Interviewer: An exposed tryptophan marks this site on the target, an Smr domain-containing protein from Acidithiobacillus.

The target sequence is: MESGDEWLYLRSGLSPALLRDLRRGRFRIQERLDLHGCTVEDARTELATFLREARQWRWTCICVIHGKGLGSPGRVPVLKRLVGGWLMRHQEVLAFAQARPEEGGSGALRVLLGWPRRR

The starting design, an 85-residue minibinder, is: MSLEEVKEPLKAYIKKVQEEIAEKIGDEELAKEVAKEVAKFTERIAKAKTEHDAHALARRFLRNVEKLAAKRGKEEEYEEILDEL

This is the structural model for those sequences.
Amino acid sequence: MESGDEWLYLRSGLSPALLRDLRRGRFRIQERLDLHGCTVEDARTELATFLREARQWRWTCICVIHGKGLGSPGRVPVLKRLVGGWLMRHQEVLAFAQARPEEGGSGALRVLLGWPRRR
Amino acid sequence: MSLEEVKEPLKAYIKKVQEEIAEKIGDEELAKEVAKEVAKFTERIAKAKTEHDAHALARRFLRNVEKLAAKRGKEEEYEEILDEL
Repeated sequence: MESGDEWLYLRSGLSPALLRDLRRGRFRIQERLDLHGCTVEDARTELATFLREARQWRWTCICVIHGKGLGSPGRVPVLKRLVGGWLMRHQEVLAFAQARPEEGGSGALRVLLGWPRRR
Repeated sequence: MSLEEVKEPLKAYIKKVQEEIAEKIGDEELAKEVAKEVAKFTERIAKAKTEHDAHALARRFLRNVEKLAAKRGKEEEYEEILDEL
């Protein structure tokens, strides 16, 4: 099975140090969402609901488990590419990177979120 | 934050969602189905043993209500309620 490419994202204008710190595990994961095994439509909706909850609780680092796509042609998980694309459309998403091995490795993303300050 | 300090705000939030649906959407059949979902959530969150499980139950509730609202053509109204809360 061919390894998938590591999917990395950093919002334009932010320091590369944020992405490096994220990849290195410097931010504590506050909650996890497990999407493996979901249909594409269910995964989209589950992610949207999860990000709404993250706003409510003002979580800054989360983990999204999308799975490794075992048995998939091309060996790149279908949900991995879709989840990354969906995350990039949310303005609160500052960066994401592959999770650490104990967090799911190539089957999961660490996601850094930013929220407006409260008055 | 203790487990109870997570559960209580979640229960209050779910009840507020129920109240807003009844008030702003006004679909009586949807309100009946939502009440069933609230009852299930209430039973399940009482048994939750971790903060993770409590959050997951709340997300399941919101997801199930979204499906119910979509079946009745009210998904956009439901999303607007959630955006305002």

How do the two meet?

Designer: That tryptophan, target Trp57, lies against the binder's Met1 and against Val6, Pro9 and Leu10 of its first helix. The binder's third helix presents histidines and arginines to acidic target residues, and its fourth reaches target Arg52. Every structure and outcome here is computed from a structural model, plausible but unconfirmed by measurement.

Interviewer: The starting design is the current lead. Is a mutant with lysine in place of Pro9 predicted to bind less well?

Designer: No, it is predicted to bind better. Both residues rest against target Trp57, so the contacts don't explain the gain. Proline disrupts helical hydrogen bonding, and lysine may steady the first helix while still covering the ring. Lys9 is kept.

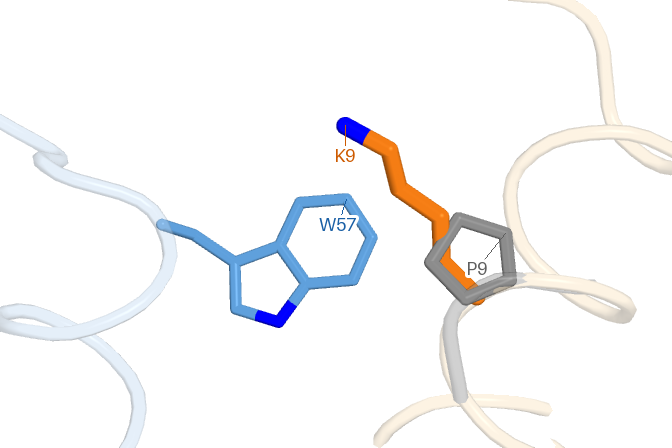
Lysine in place of binder Pro9 beside target Trp57, with the old side chain gray, the new one orange and target residues blue. In every panel, a dashed line is a polar contact in that particular model; the description keeps to bonds found in a majority of the models.

Interviewer: Is glutamine in place of Ala58, with methionine in place of Leu85, expected to bind worse?

Designer: No, better, by prediction. Alanine has no lasting target contact, whereas glutamine reaches from the third helix to hydrogen-bond with target Gln56. Neither residue at the binder's tail end holds a contact. The new bond is a plausible cause, though neither change is tested alone. Both carry forward.

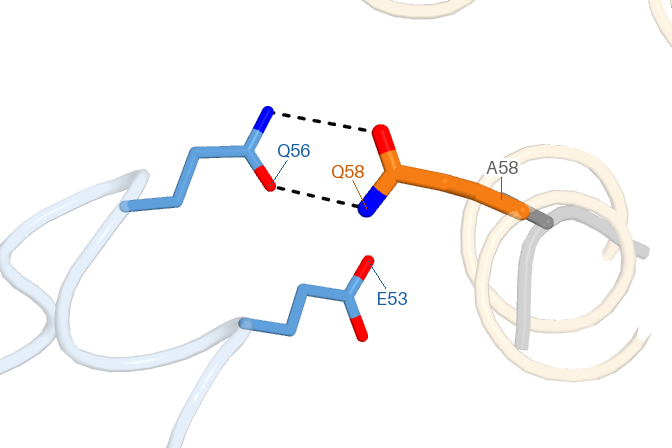
Glutamine in place of binder Ala58, with target Glu53 and Gln56.

Interviewer: Would predicted binding be better or worse with methionine in place of Gln58 and tyrosine in place of Arg59?

Designer: Far worse, apparently. In the current lead, Gln58 bonds to target Gln56, while Arg59 lies against target Thr49 and Phe50 and forms a salt bridge with Glu53. The mutant cannot be placed reliably on the target, and the blame cannot be divided. Both changes are dropped.

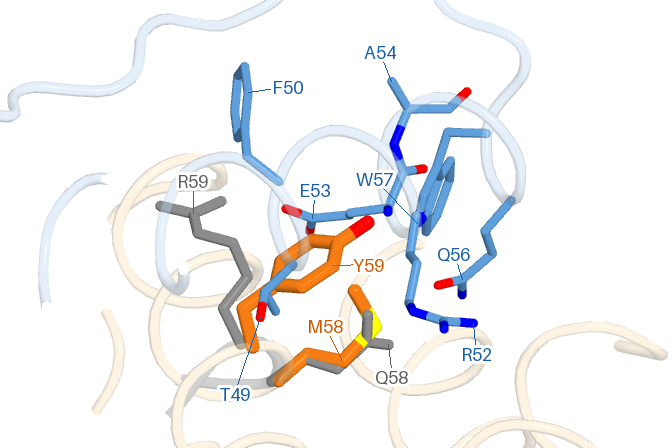
Methionine and tyrosine in place of binder Gln58 and Arg59, overlaid on the earlier pose near target Phe50, Glu53 and Gln56.

Interviewer: Summarise the expected consequence of leucine in place of Tyr13.

Designer: Greatly reduced binding, in the model. Tyrosine extends from the first helix to target Gln56. Leucine loses that contact, and binder Gln58 loses its hydrogen bond to the same residue. The longer, flat side chain may fit Gln56 better, and it stays.

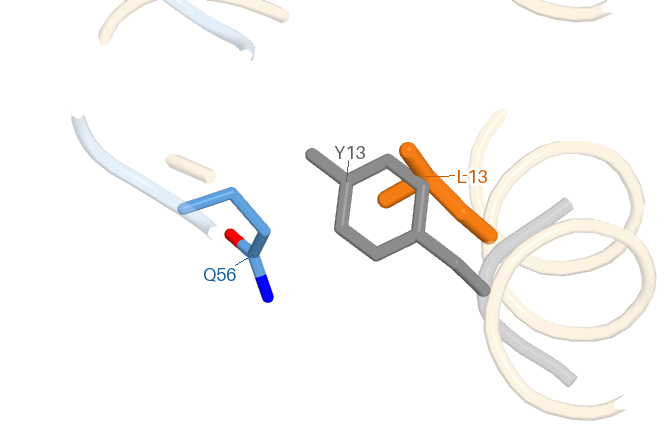
Leucine in place of binder Tyr13, with target Gln56.

Interviewer: Is alanine in place of Leu10 an upgrade or a downgrade?

Designer: A predicted downgrade. Leucine sits against target Trp57, while alanine only grazes it, probably leaving more of the hydrophobic ring uncovered. Leu10 remains.

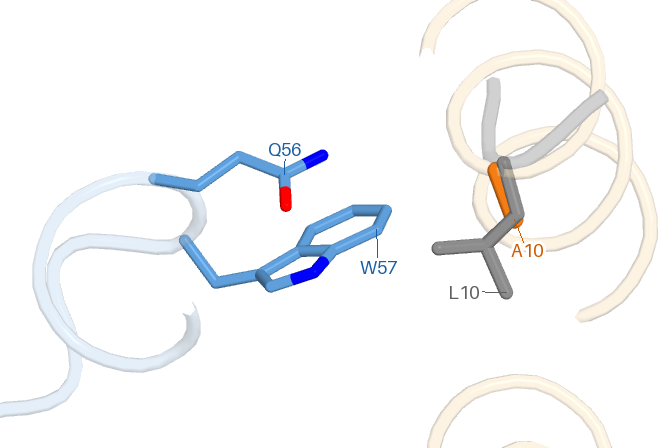
Alanine in place of binder Leu10, with target Gln56 and Trp57.

Interviewer: Does leucine in place of Val6, with lysine in place of Glu51, give tighter modelled binding than the current lead?

Designer: No, it comes out weaker. Leucine meets target Trp57 as valine does. On the third helix, lysine loses glutamate's faint contact with target Glu31, and forms no salt bridge despite the opposite charge. Either change could be responsible, and neither is kept.

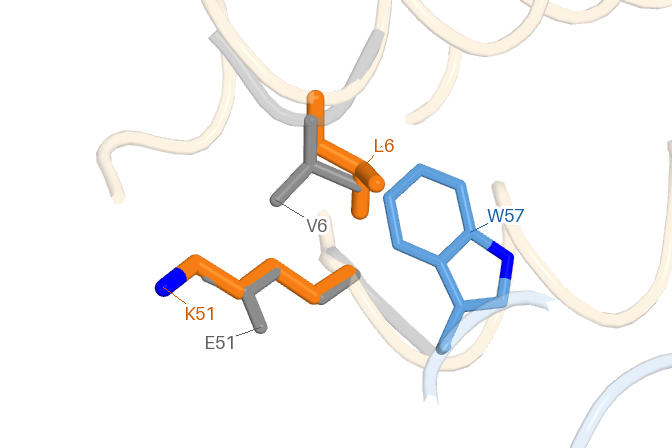
Leucine and lysine in place of binder Val6 and Glu51, with target Trp57.

Interviewer: Is the mutant with aspartate in place of Glu79 predicted to bind less well?

Designer: No, about as well. Glutamate on the fourth helix just brushes target Arg52, and aspartate forms a salt bridge with it. Such a pair can gain little because both charges give up contact with water, which may apply here. The current lead stands.

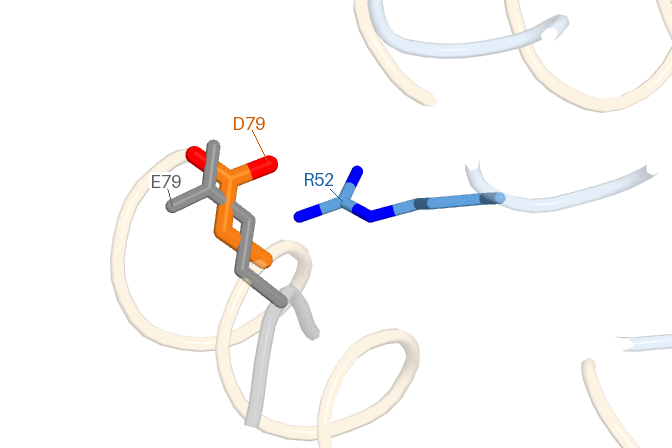
Aspartate in place of binder Glu79, with target Arg52.

Interviewer: Is aspartate in place of Leu82 going to worsen predicted binding?

Designer: Yes, by a lot. This fourth-helix leucine lies against target Arg52, and with aspartate no dependable bound arrangement emerges. An acid near arginine sounds attractive, but arginine also has a hydrocarbon stem, and this spot seems to need nonpolar bulk. Leu82 stays.

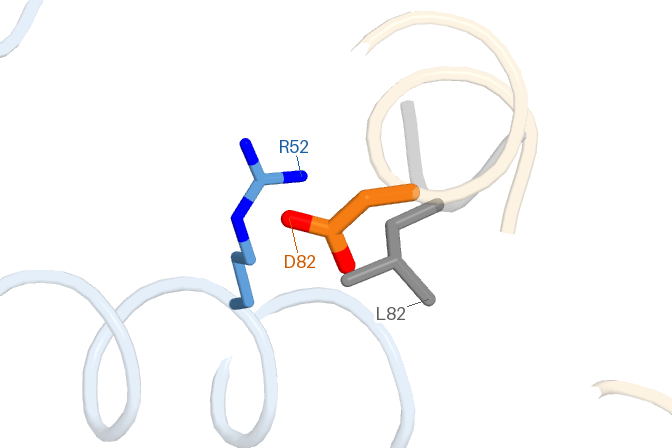
Aspartate in place of binder Leu82, overlaid on the earlier pose near target Arg52.

Interviewer: Would the binder do better or worse with arginine in place of Val6 and serine in place of Arg59?

Designer: Much worse, the model suggests, and its position on the target becomes uncertain. Serine is too short and uncharged to reproduce the salt bridge to target Glu53, and arginine puts a bulky charge where valine meets target Trp57. Either could hurt, and both are discarded.

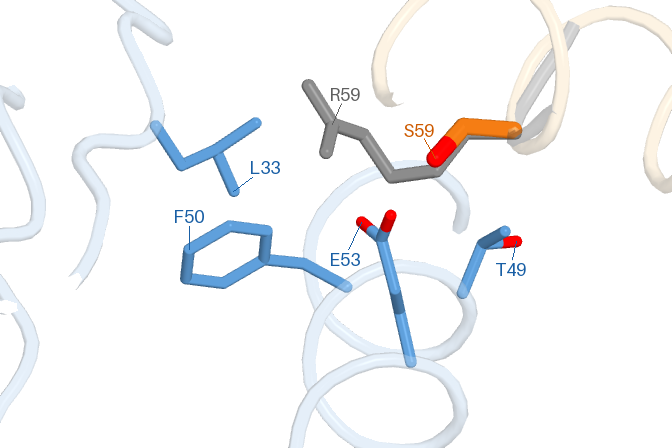
Serine in place of binder Arg59, overlaid on the earlier pose near target Leu33, Thr49, Phe50 and Glu53.

Interviewer: Sum up what leucine in place of Glu79 does.

Designer: Enhanced binding is predicted. Leucine, like glutamate, only skims target Arg52, but the backbones of binder Leu82 and Asp83 gain hydrogen bonds to target Arg55. The benefit may be indirect, through how the end of the fourth helix settles. Leu79 joins the current lead.

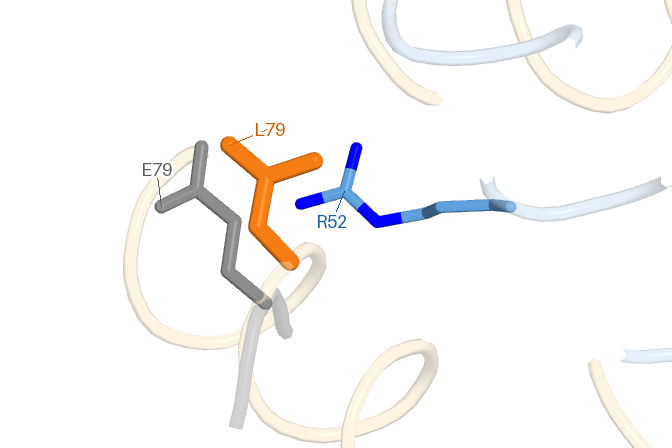
Leucine in place of binder Glu79, with target Arg52.

Interviewer: Is tyrosine in place of Arg59, on its own, an upgrade or a downgrade?

Designer: A large predicted downgrade, with no trustworthy placement on the target. This change is therefore damaging even with binder Gln58 intact. Tyrosine cannot supply a positive charge for target Glu53, and its rigid ring may fit poorly. Arginine is retained.

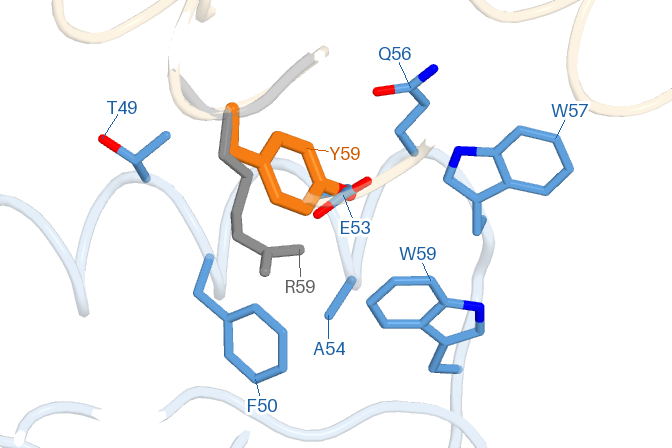
Tyrosine in place of binder Arg59, overlaid on the earlier pose near target Thr49, Phe50 and Glu53.

Interviewer: Does methionine in place of Leu62 tighten computed binding?

Designer: No, it is essentially unchanged. Both reach from the third helix to target Thr49, so a similarly sized nonpolar side chain seems to serve equally well. The current lead keeps leucine.

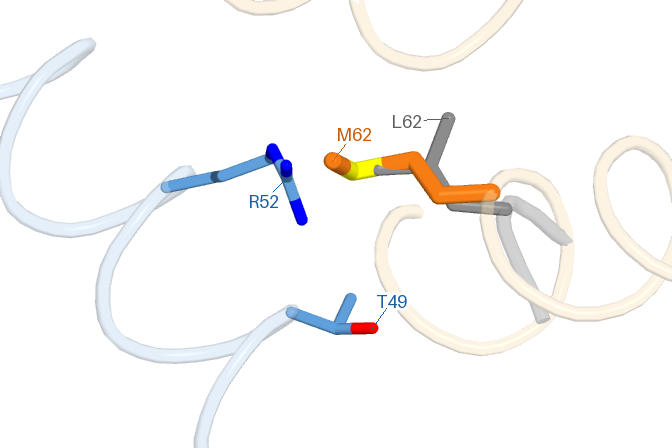
Methionine in place of binder Leu62, with target Thr49 and Arg52.

Interviewer: With Leu79 now in the binder, is leucine in place of Tyr13 expected to bind less well?

Designer: Yes, less well, in the model. This time leucine contacts target Gln56 and Trp57, yet binder Gln58 again loses its hydrogen bond to Gln56. Reaching the tryptophan apparently doesn't make up for removing tyrosine, so Tyr13 stays.

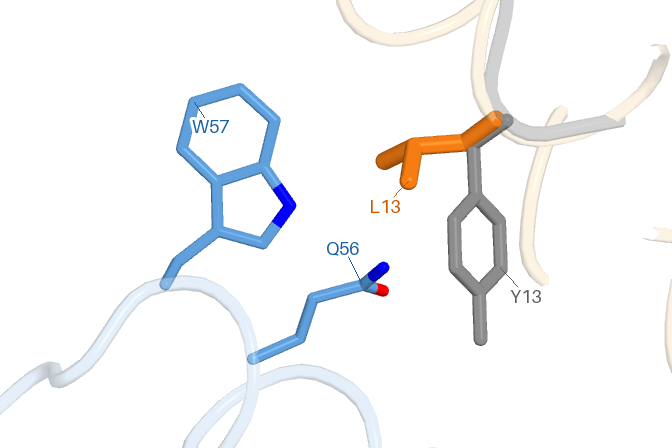
Leucine in place of binder Tyr13, with target Gln56 and Trp57.

Interviewer: And is alanine in place of Leu10 going to worsen predicted binding in this background?

Designer: No, it is about equal. Alanine again hardly reaches target Trp57. Binder Arg59 gains contact with target Leu33, while it and binder His55 stop nestling against target Glu53, though their polar bonds persist. That shift may offset the loss, so the cost of a change can depend on its background. Alanine is not adopted.

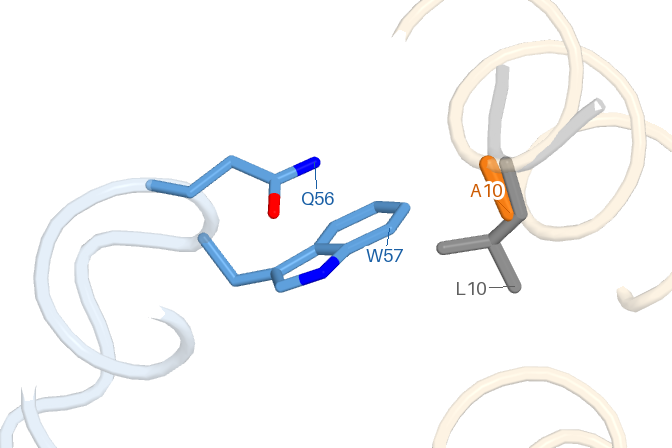
Alanine in place of binder Leu10, with target Gln56 and Trp57.

Interviewer: Would modelled binding be better or worse with leucine in place of Tyr13 plus aspartate in place of Glu84?

Designer: Worse, apparently. Leucine trades target Gln56 for Trp57, and neither acid at position 84, in the fourth helix, engages the target steadily. The earlier single mutants point to the missing tyrosine as the likely cause. Neither change carries forward.

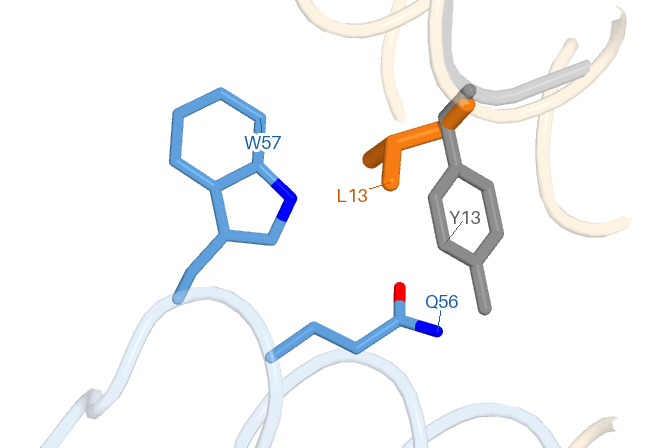
Leucine in place of binder Tyr13, with target Gln56 and Trp57.

Interviewer: Summarise the effect of glutamate in place of Lys24.

Designer: Essentially unaltered binding, as computed. This first-helix position has no stable contact with the target either way, which probably explains why reversing its charge matters little. Lys24 remains.

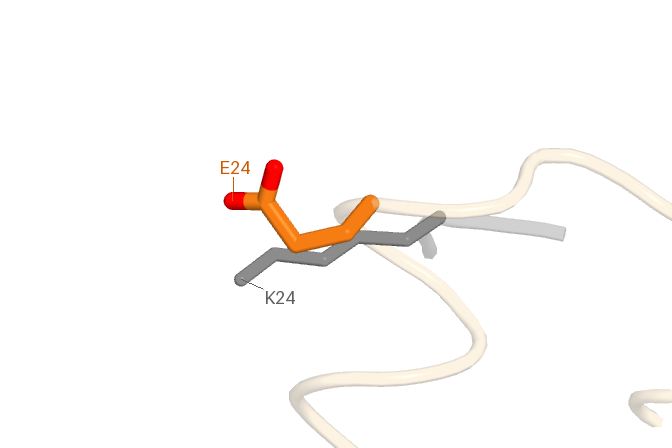
Glutamate in place of binder Lys24, with no target residue near enough to draw.

Interviewer: Is glutamine in place of His52 an upgrade or a downgrade?

Designer: A steep downgrade, by prediction. Histidine, on the third helix, both leans on target Glu31 and hydrogen-bonds to it. Glutamine makes only glancing contact with target Glu31 and Arg32. It can donate hydrogen bonds too, so the ring's shape may be what counts. His52 stays.

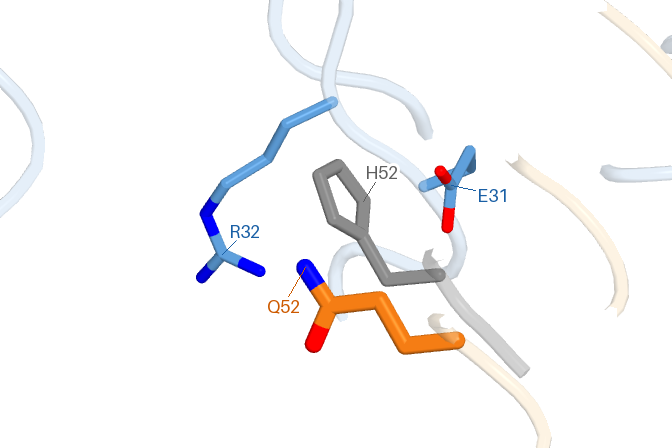
Glutamine in place of binder His52, with target Glu31 and Arg32.

Interviewer: Does tryptophan in place of Arg59 give tighter predicted binding than the current lead?

Designer: No, far weaker, and the model finds no convincing way to seat the mutant. Tryptophan offers ample surface for target Thr49 and Phe50 but no charge for Glu53. Tyrosine and serine share that lack, suggesting the salt bridge matters. Arg59 is kept.

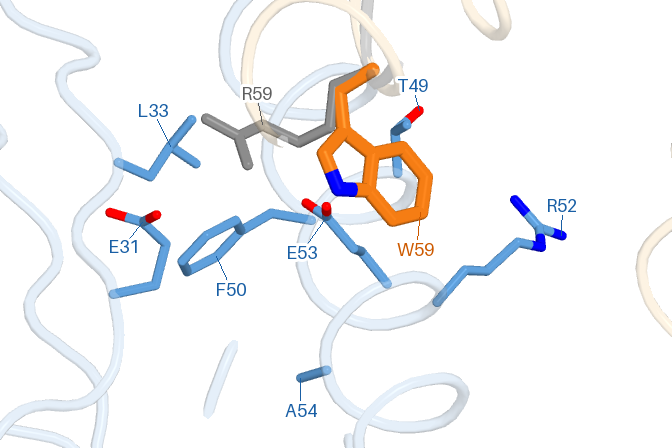
Tryptophan in place of binder Arg59, overlaid on the earlier pose near target Leu33, Thr49, Phe50 and Glu53.

Interviewer: Is the mutant with methionine in place of Val6 expected to bind less well?

Designer: Yes, less well, by prediction. Both residues touch target Trp57, so the contacts give no clear reason. Every replacement tried here is longer than valine, hinting at limited room, although only methionine is tested alone. Valine stays.

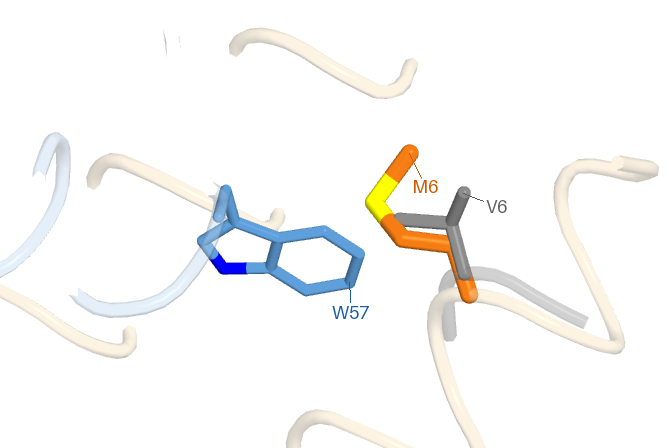
Methionine in place of binder Val6, with target Trp57.

Interviewer: Which design comes out best overall?

Designer: The one with lysine in place of Pro9, glutamine in place of Ala58, leucine in place of Glu79 and methionine in place of Leu85. It is predicted to bind far better than the start, with a confidently modelled interface.

Its sequence is: MSLEEVKEKLKAYIKKVQEEIAEKIGDEELAKEVAKEVAKFTERIAKAKTEHDAHALQRRFLRNVEKLAAKRGKEEEYLEILDEM

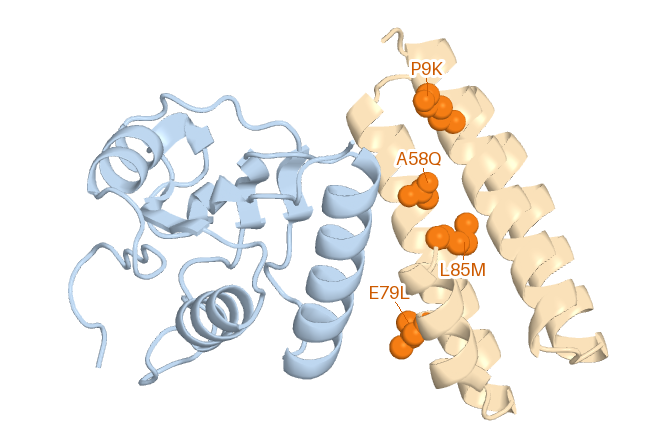
The whole final complex, with the target pale blue, the binder pale orange and side chains that differ from the start as orange spheres.

Interviewer: So what does this target want from a binder?

Designer: The predictions favor a third helix that complements the target's acids: binder His52 at target Glu31, His55 and Arg59 at target Glu53, and Arg63 at target Asp42 and Glu46. His55 and Arg63 are never varied, so their roles rest on contacts alone. At binder position 62, leucine or methionine suits target Thr49.

Around target Trp57, they favor nonpolar cover, with compact valine at binder position 6, lysine over proline at 9, and leucine as the safer choice at 10. Target Gln56 is best served by the binder's aromatic Tyr13 and hydrogen-bonding Gln58. On the fourth helix, they favor leucines at 79 and 82, with Asp83 pairing with target Arg52 and the backbone bonding to target Arg55.

They argue against an aromatic residue at binder position 59, glutamine at 52, leucine at 13, aspartate at 82 and probably longer side chains at 6.